# Swapping nanobody side chains against a helix-turn-helix protein

The target is a helix-turn-helix domain protein from Mycolicibacterium, and the sequence used here may be just one domain of it.

Target sequence: MENTRVDEAAAYFADRLRTLMGGHLAVQPRTGRQRRVTPLSVHRMLQVEHPDLKLSQTQWYRYCNGVASPRLNEVCAVADIFGVTPSYFVRDTHPH

Starting nanobody (VHH) sequence: QVQLVESGGGLVQAGDSLRLSCAASGRTFSRFEAGWFRQAPGKERERVASISPSGGSTDYADSVKGRFTISRDNAKRTLYLQMNTLKPEDTAVYYCAAGRKGLYGYWGQGTQVTVSS

In silico complex, binder last:
């Protein structure tokens, strides 16, 4: 079986997402209950906040594992969840 | 996007008051909900109080209701915690935090509050 080749853009997104999840704490406002941010919990938030994406859990985990690149609208939706700009997830490339 | 720096911690006696301040950098502070969290030795970090971006809604841990008041001044990009009637169990490192939709991702370095009996 040929493994899917990891491209730099897919790996970069996955790494940036891992950093964001590890640096965030989810808190229920009224109760103060705290939860770790996980790939599953982010997918649930995407389904609530961005239902038009129609992003499957299977495809979401492929993005989290760096084996596929998300579409631009998906990058924007994830950025919205965390309150960062979409450029957080995209390598900065400079013209010559 | 936002850097947070706490101040106002110190050593006080039970029954005393303290006011913590958190200076925020970045023009977008007013778009974030904000909160104070604390962590005592050997315990997990806990939310003490939180406040909406506009300041119109607040929530408090049961252990501090009626004693602590969170507030914010968006023009000065500052978050406050007024802590009255301090108790030894309030001893902890206090952290300022900011986030969106219940996800807190911007954190200060913390300020120590110690309440002796």
């Amino acid at each position: 079986m040929e493994n899917t080749r990891v491209d730099e853009a897919a790996a970069y997104f996955a790494d940036r997402l891992r950093t964001l999840m590890g640096g965030h704490l989810a808190v229920q406002p009224r109760t103060g209950r705290q939860r770790r941010v996980t790939p599953l919990s982010v997918h649930r938030m995407l389904q609530v906040e961005h239902p038009d994406l129609k992003l499957s859990q299977t495809q979401w985990y492929r993005y989290c594992n760096g084996v596929a690149s998300p579409r631009l609208n998906e990058v924007c939706a994830v950025a919205d969840i965390f309150g960062v700009t979409p450029s957080y997830f995209v390598r900065d490339t400079h013209p010559h | 996007q936002v850097q947070l720096v706490e101040s106002g911690g110190g050593l006080v006696q039970a029954g005393d008051s303290l006011r913590l301040s958190c200076a925020a950098s970045g023009r977008t502070f007013s778009r974030f909900e904000a909160g104070w969290f604390r962590q005592a030795p050997g315990k997990e970090r806990e939310r003490v109080a939180s406040i909406s971006p506009s300041g119109g809604s607040t929530d408090y841990a049961d252990s501090v209701k009626g004693r602590f008041t969170i507030s914010r001044d968006n023009a000065k990009r500052t978050l406050y915690l007024q802590m009255n009637t301090l108790k030894p169990e309030d001893t902890a490192v206090y952290y300022c935090a900011a986030g969106r939709k219940g996800l807190y991702g911007y954190w200060g370095q913390g300020t120590q509050v110690t309440v002796s009996s």

The site on the target combines a strand from Leu25 to Gln28, the following loop at Pro29, and a helical patch of Met45, Glu49, Asp80, Ile81 and Phe82. The nanobody's third binding loop, CDR3, pairs with the strand and reaches the patch, while its framework residues Phe37, Arg47 and Trp107 lie against the strand.

Numbering is sequential along each chain and follows no antibody scheme. All swaps, and all residues numbered 100 or higher, belong to the binder. The structures and binding effects below, however plausible, are computed predictions rather than measurements.

## Step 1: G102D/G105Y

Replacing two CDR3 glycines with aspartate and tyrosine is predicted to weaken binding greatly. Gly102 makes a backbone hydrogen bond with target Val27, and Gly105 grazes target Gly23 and His24. The variant has no reliable pose, perhaps because the added side chains crowd or reshape the loop. The starting design stays.

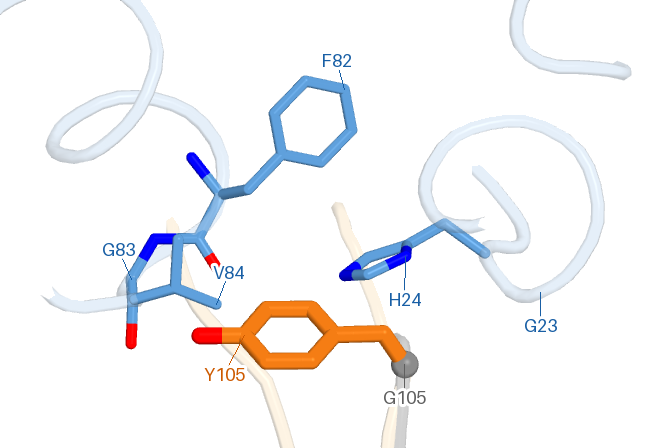
G105Y laid onto the earlier pose, with the old residue gray, the new orange, and target Gly23, His24 and Phe82 to Val84 blue. In every panel, a dashed line is a polar contact in that particular model; the text goes by what most predictions agree on, which may be fewer bonds.

## Step 2: Y104R/Y106F

Changing two CDR3 tyrosines to arginine and phenylalanine is strongly disfavored by the calculation. Tyr104 pairs with the backbone of target Leu25 and covers Val27, whereas Tyr106 only brushes target Gly83 and Val84. Arginine may suit the greasy strand poorly, but the model cannot place this variant with confidence.

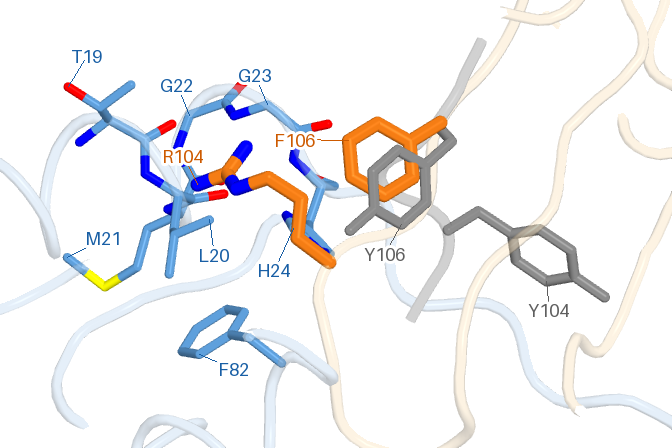
Y104R/Y106F superimposed on the earlier pose, beside target Thr19 to His24 and Phe82.

## Step 3: R100Y/G105P

With tyrosine at 100 and proline at 105, the nanobody is far less likely to bind, by the model. Tyrosine cannot reproduce Arg100's salt bridge to target Asp80, and proline restricts a backbone that glycine leaves flexible. Either could explain why no dependable pose emerges.

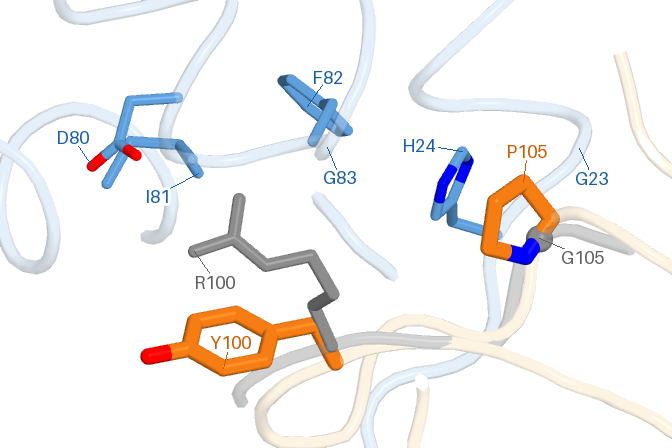
R100Y/G105P laid onto the earlier pose, near target Gly23, His24 and Asp80 to Gly83.

## Step 4: K101Y

Tyrosine in place of CDR3 Lys101 is predicted to strengthen binding. The lysine forms a salt bridge with target Glu49. The ring instead lies across target Met45, Glu49, Asp80 and Ile81, adding a hydrogen bond to Asp80. This broader fit apparently outweighs losing both the salt bridge and binder Arg47's backbone bond to target Gln34. K101Y enters the running best.

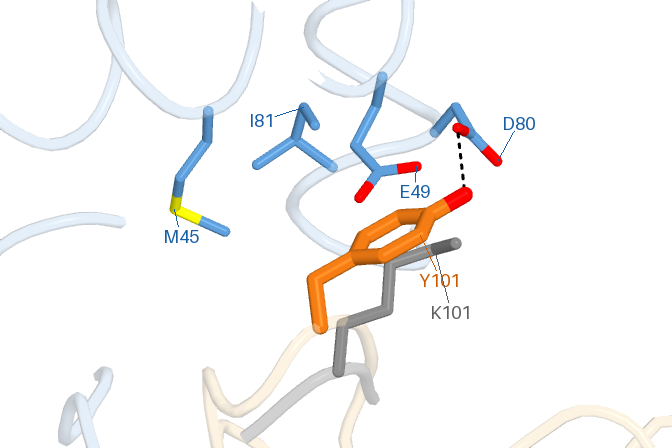
K101Y among target Met45, Glu49, Asp80 and Ile81.

## Step 5: D59E/Y106W

The modelled interaction gets stronger with glutamate at CDR2 position 59 and tryptophan at 106. Binder residue 59 rests on target Pro29 either way. Tyr106, which by now hydrogen-bonds to the backbone of target Gly83, gives way to a larger ring against Val84. That nonpolar contact may help, though the swaps are not separated here. Both are carried forward.

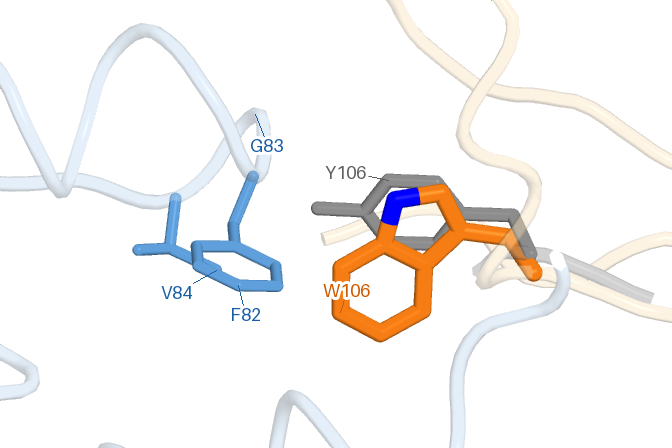
Y106W beside target Phe82, Gly83 and Val84.

## Step 6: G102S

Serine at 102 leaves predicted binding about the same. It preserves the backbone bond to target Val27 and adds contact with Pro29, which seems to count for little here. The running best keeps glycine.

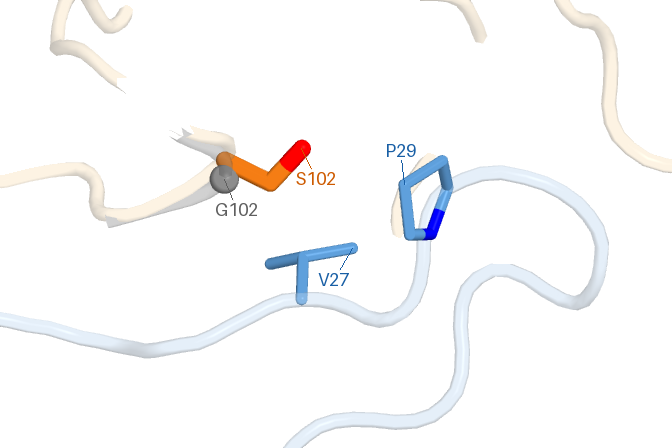
G102S next to target Val27 and Pro29.

## Step 7: E33D/G102S

The same serine, paired with aspartate at CDR1 position 33, is favored by the calculation. Ser102 again meets target Pro29, and Trp106 now also reaches target His24, Phe82 and Gly83, while Arg100 leaves Gly83.

Only E33D distinguishes this variant from step 6, yet binder residue 33 has no consistent target contact in either form. An indirect effect on how CDR3 sits is possible. Both swaps join the running best.

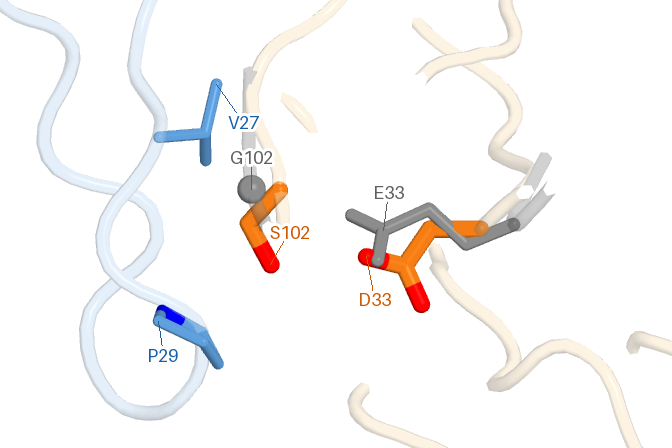
E33D/G102S, with target Val27 and Pro29.

## Step 8: E59D/S102G

Restoring the original aspartate and glycine is predicted to weaken binding. Binder Asp59 still touches target Pro29, but Gly102 does not, and Leu103 loses target His24 and Val37. Glu59, Ser102 or both may therefore help seat the binder, and both stay.

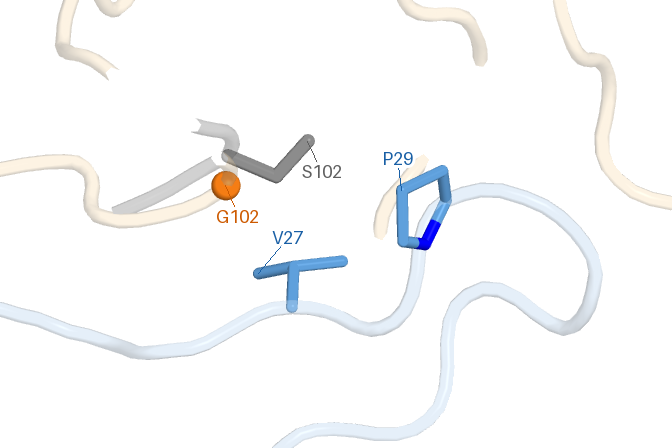
S102G alongside target Val27 and Pro29.

## Step 9: R100G/S102R

Glycine at 100 with arginine at 102 makes the modelled interaction much weaker. Arg102 retains serine's contacts with target Val27 and Pro29. Gly100, however, loses the salt bridge to target Asp80 and only skims Ile81 and Phe82, while Leu103 slips off target Val37. The missing charge pair is a likely cause, though bulk at 102 may contribute.

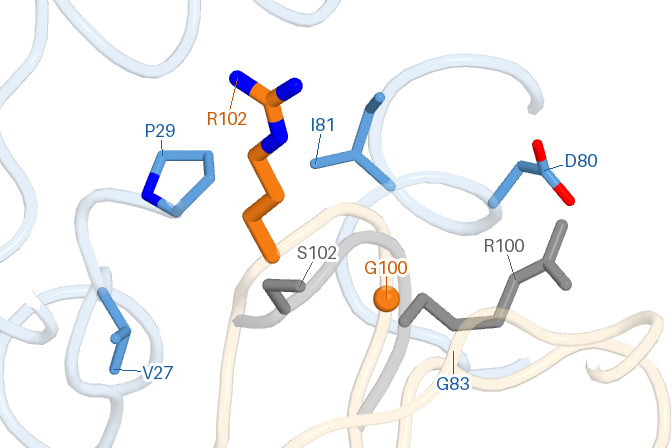
R100G/S102R with target Val27, Pro29, Asp80, Ile81 and Gly83.

## Step 10: R100K

The calculation has no clear preference between lysine and arginine at 100. Lysine maintains the salt bridge to target Asp80 and also touches Gly83, suggesting that positive charge matters more than the group carrying it. Arg100 remains in the running best.

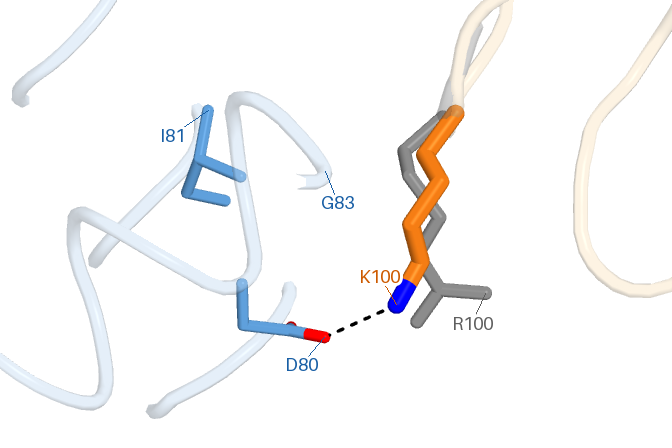
R100K near target Asp80, Ile81 and Gly83.

## Step 11: Y101F/L103I

Phenylalanine at 101 and isoleucine at 103 make the design less likely to bind, by the model. Phe101 keeps the ring's contacts but lacks the hydroxyl that bonds to target Asp80. Leu103 nestles among target His24, Ala26, Val37, Met45, Ile81 and Phe82; isoleucine, branching closer to the backbone, misses Val37 and Phe82.

Trp106 also loses target His24, Phe82 and Gly83. New contacts from binder Glu59 to target Arg30 and from Arg100 to target Gly83 evidently do not compensate.

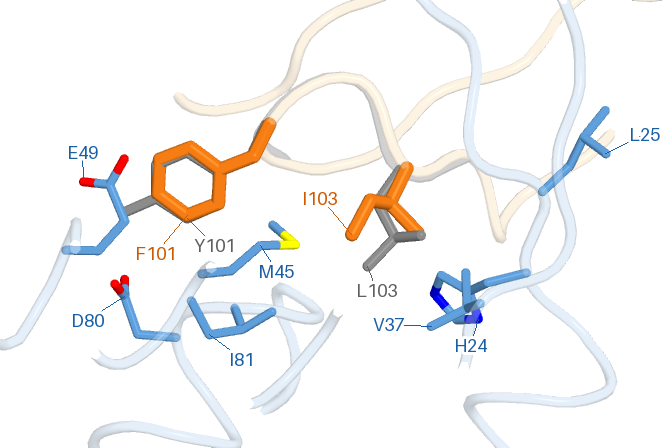
Y101F/L103I amid target His24, Val37, Met45, Glu49, Asp80 and Ile81.

## Step 12: Y104I

Isoleucine at 104 is disfavored by the calculation. The backbone bond to target Leu25 and the contact with Val27 both survive. The losses appear nearby, as Leu103 leaves target His24 and Val37 and Trp106 leaves target Phe82. Tyrosine may thus help position its neighbours.

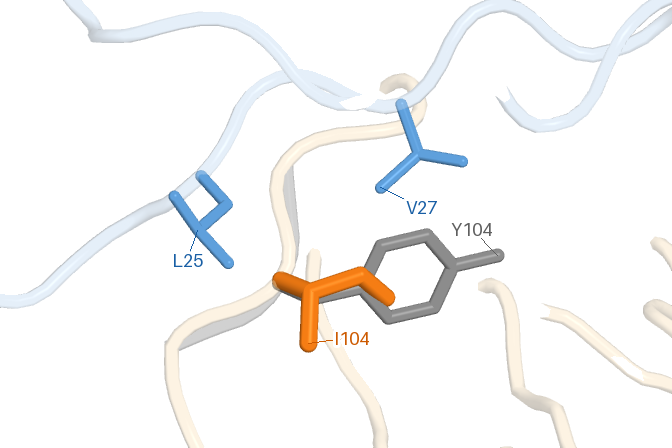
Y104I against target Leu25 and Val27.

## Step 13: L103V/Y104R

Valine at 103 with arginine at 104 is predicted to weaken binding sharply. No trustworthy pose is available to explain why. Valine may be too short for leucine's hydrophobic pocket, and, as in step 2, arginine puts a charge where a ring covered target Val27.

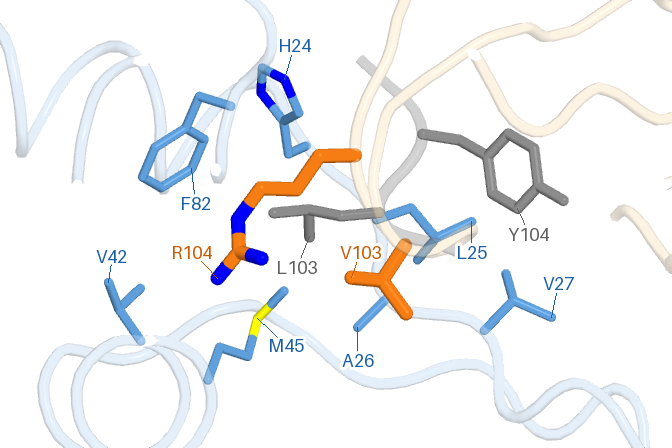
L103V/Y104R overlaid on the earlier pose, with target His24 to Val27, Val42, Met45 and Phe82.

## Step 14: S54T/Y101A

The modelled interaction gets weaker with threonine at CDR2 position 54 and alanine at 101. Binder residue 54 makes no lasting target contact, so the missing ring is the likelier cause. Ala101 scarcely reaches target Met45 and Glu49, Ser102 loses target Pro29, and Leu103 loses target His24 and Val37. Arg100 gains bonds to target Glu49 and Ile81, apparently too little to compensate.

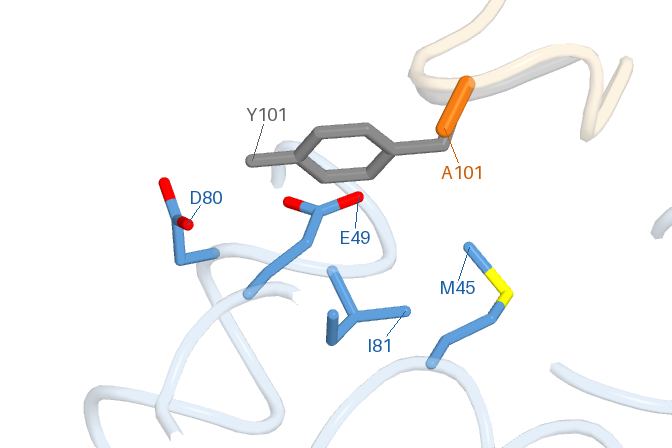
Y101A facing target Met45, Glu49, Asp80 and Ile81.

## Step 15: Y101F/Y104I

Exchanging these tyrosines for phenylalanine and isoleucine is heavily disfavored by the calculation. Phe101 gives up the hydrogen bond to target Asp80. Ile104 still pairs with target Leu25 but loses Val27, and Leu103 again loses target His24 and Val37. The setback exceeds that of Y104I alone, suggesting that Tyr101's hydroxyl matters, at least in this setting.

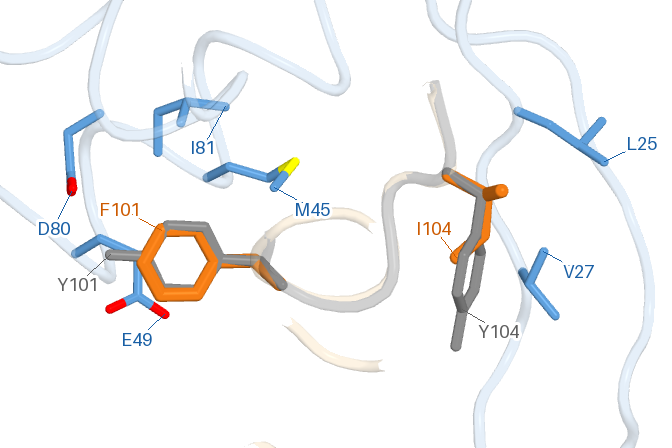
Y101F/Y104I with target Leu25, Val27, Met45, Glu49, Asp80 and Ile81.

## Step 16: Y101A/S102G

Trimmed to alanine at 101 and glycine at 102, the nanobody is much less likely to bind, by the model. The backbone bond to target Val27 holds, but the ring's packing and serine's contact with target Pro29 vanish, as do Leu103's contacts with target His24 and Val37. The drop is larger than in step 14, hinting that serine contributes.

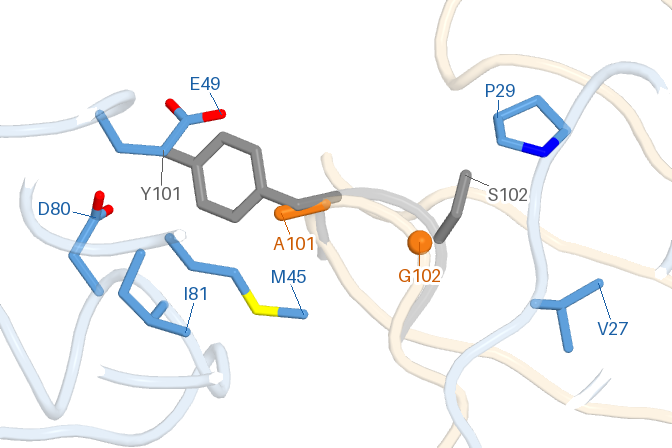
Y101A/S102G near target Val27, Pro29, Met45, Glu49, Asp80 and Ile81.

## Step 17: R100T

Threonine at 100 is predicted to weaken binding. It trades the salt bridge with target Asp80 for hydrogen bonds to the backbone of Ile81 and Gly83. Read alongside the lysine result, this suggests that neutral bonds do not replace the charge pair.

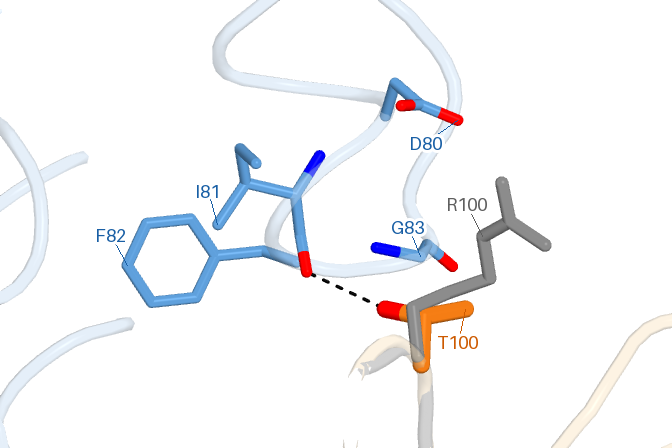
R100T beside target Asp80 to Gly83.

## Step 18: Y104W/G105D

With tryptophan at 104 and aspartate at 105, the modelled interaction gets far weaker. The model settles on no convincing pose. The larger ring might disturb pairing with target Leu25, or aspartate might crowd target Gly23 and His24. Every variant replacing Gly105 loses its pose, although each carries a second swap.

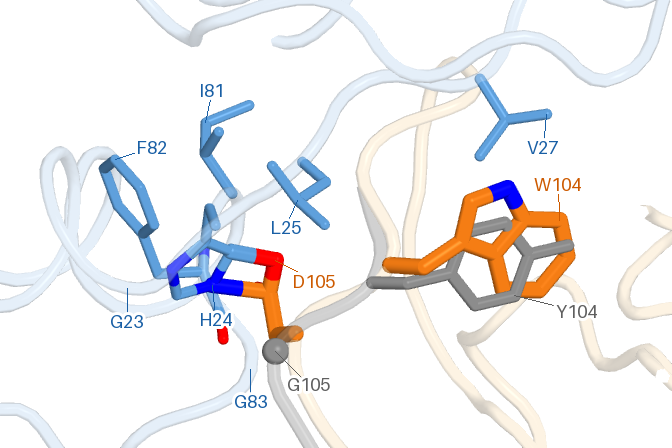
Y104W/G105D laid onto the earlier pose, near target Gly23 to Leu25, Val27 and Ile81 to Gly83.

## Step 19: S102T

Predicted binding is essentially unchanged by threonine at 102. It keeps serine's contacts and adds a side-chain hydrogen bond to the backbone of target Val27, while Trp106 loses target His24, Phe82 and Gly83. Gain and loss may cancel, and serine stays.

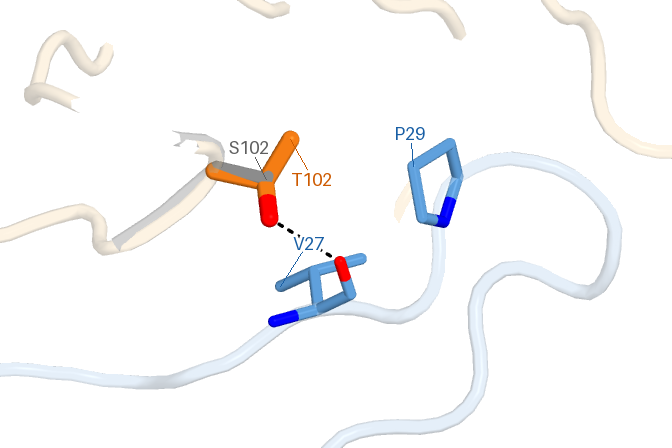
S102T next to target Val27 and Pro29.

## The final design: E33D/D59E/K101Y/G102S/Y106W

The running best from step 7 is the best overall, and is predicted to bind far more strongly than the start, in a confidently modelled pose.

Final sequence: QVQLVESGGGLVQAGDSLRLSCAASGRTFSRFDAGWFRQAPGKERERVASISPSGGSTEYADSVKGRFTISRDNAKRTLYLQMNTLKPEDTAVYYCAAGRYSLYGWWGQGTQVTVSS

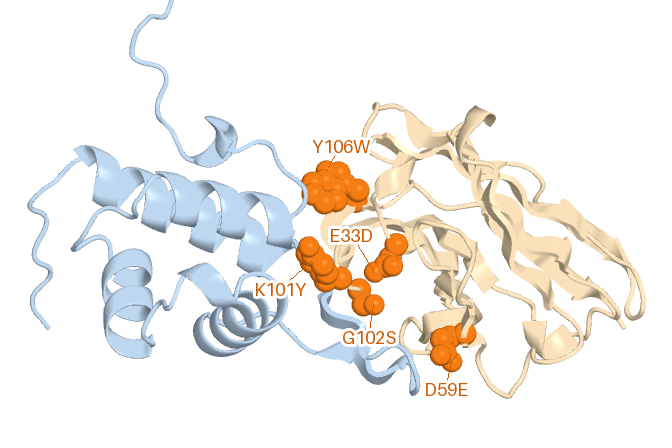
The whole final complex, with the target pale blue, the binder pale orange and the side chains that differ from the start as orange spheres.

## What this target wants from a binder

The predictions favor a CDR3 that pairs its backbone with target Leu25 and Val27 while covering the helical patch. Position 100 does best with arginine or lysine facing target Asp80. Position 101 favors tyrosine, whose ring covers target Met45 and Ile81 while its hydroxyl reaches Asp80. Leucine at 103 fills the hydrophobic pocket, and tyrosine at 104 appears to support it.

Around this core, serine or threonine suits 102, beside target Pro29, and tryptophan fits at 106, against target Phe82 to Val84. Trp106 and binder Glu59 arrive together, so their separate worth is uncertain, while binder Asp33 seems to help indirectly.

The calculations argue against removing the charge at 100, stripping the ring or hydroxyl from 101, or putting isoleucine at 104. They also disfavor variants with aspartate or arginine at 102, isoleucine or valine at 103, arginine or tryptophan at 104, or a replacement for Gly105, though that evidence comes only from paired swaps.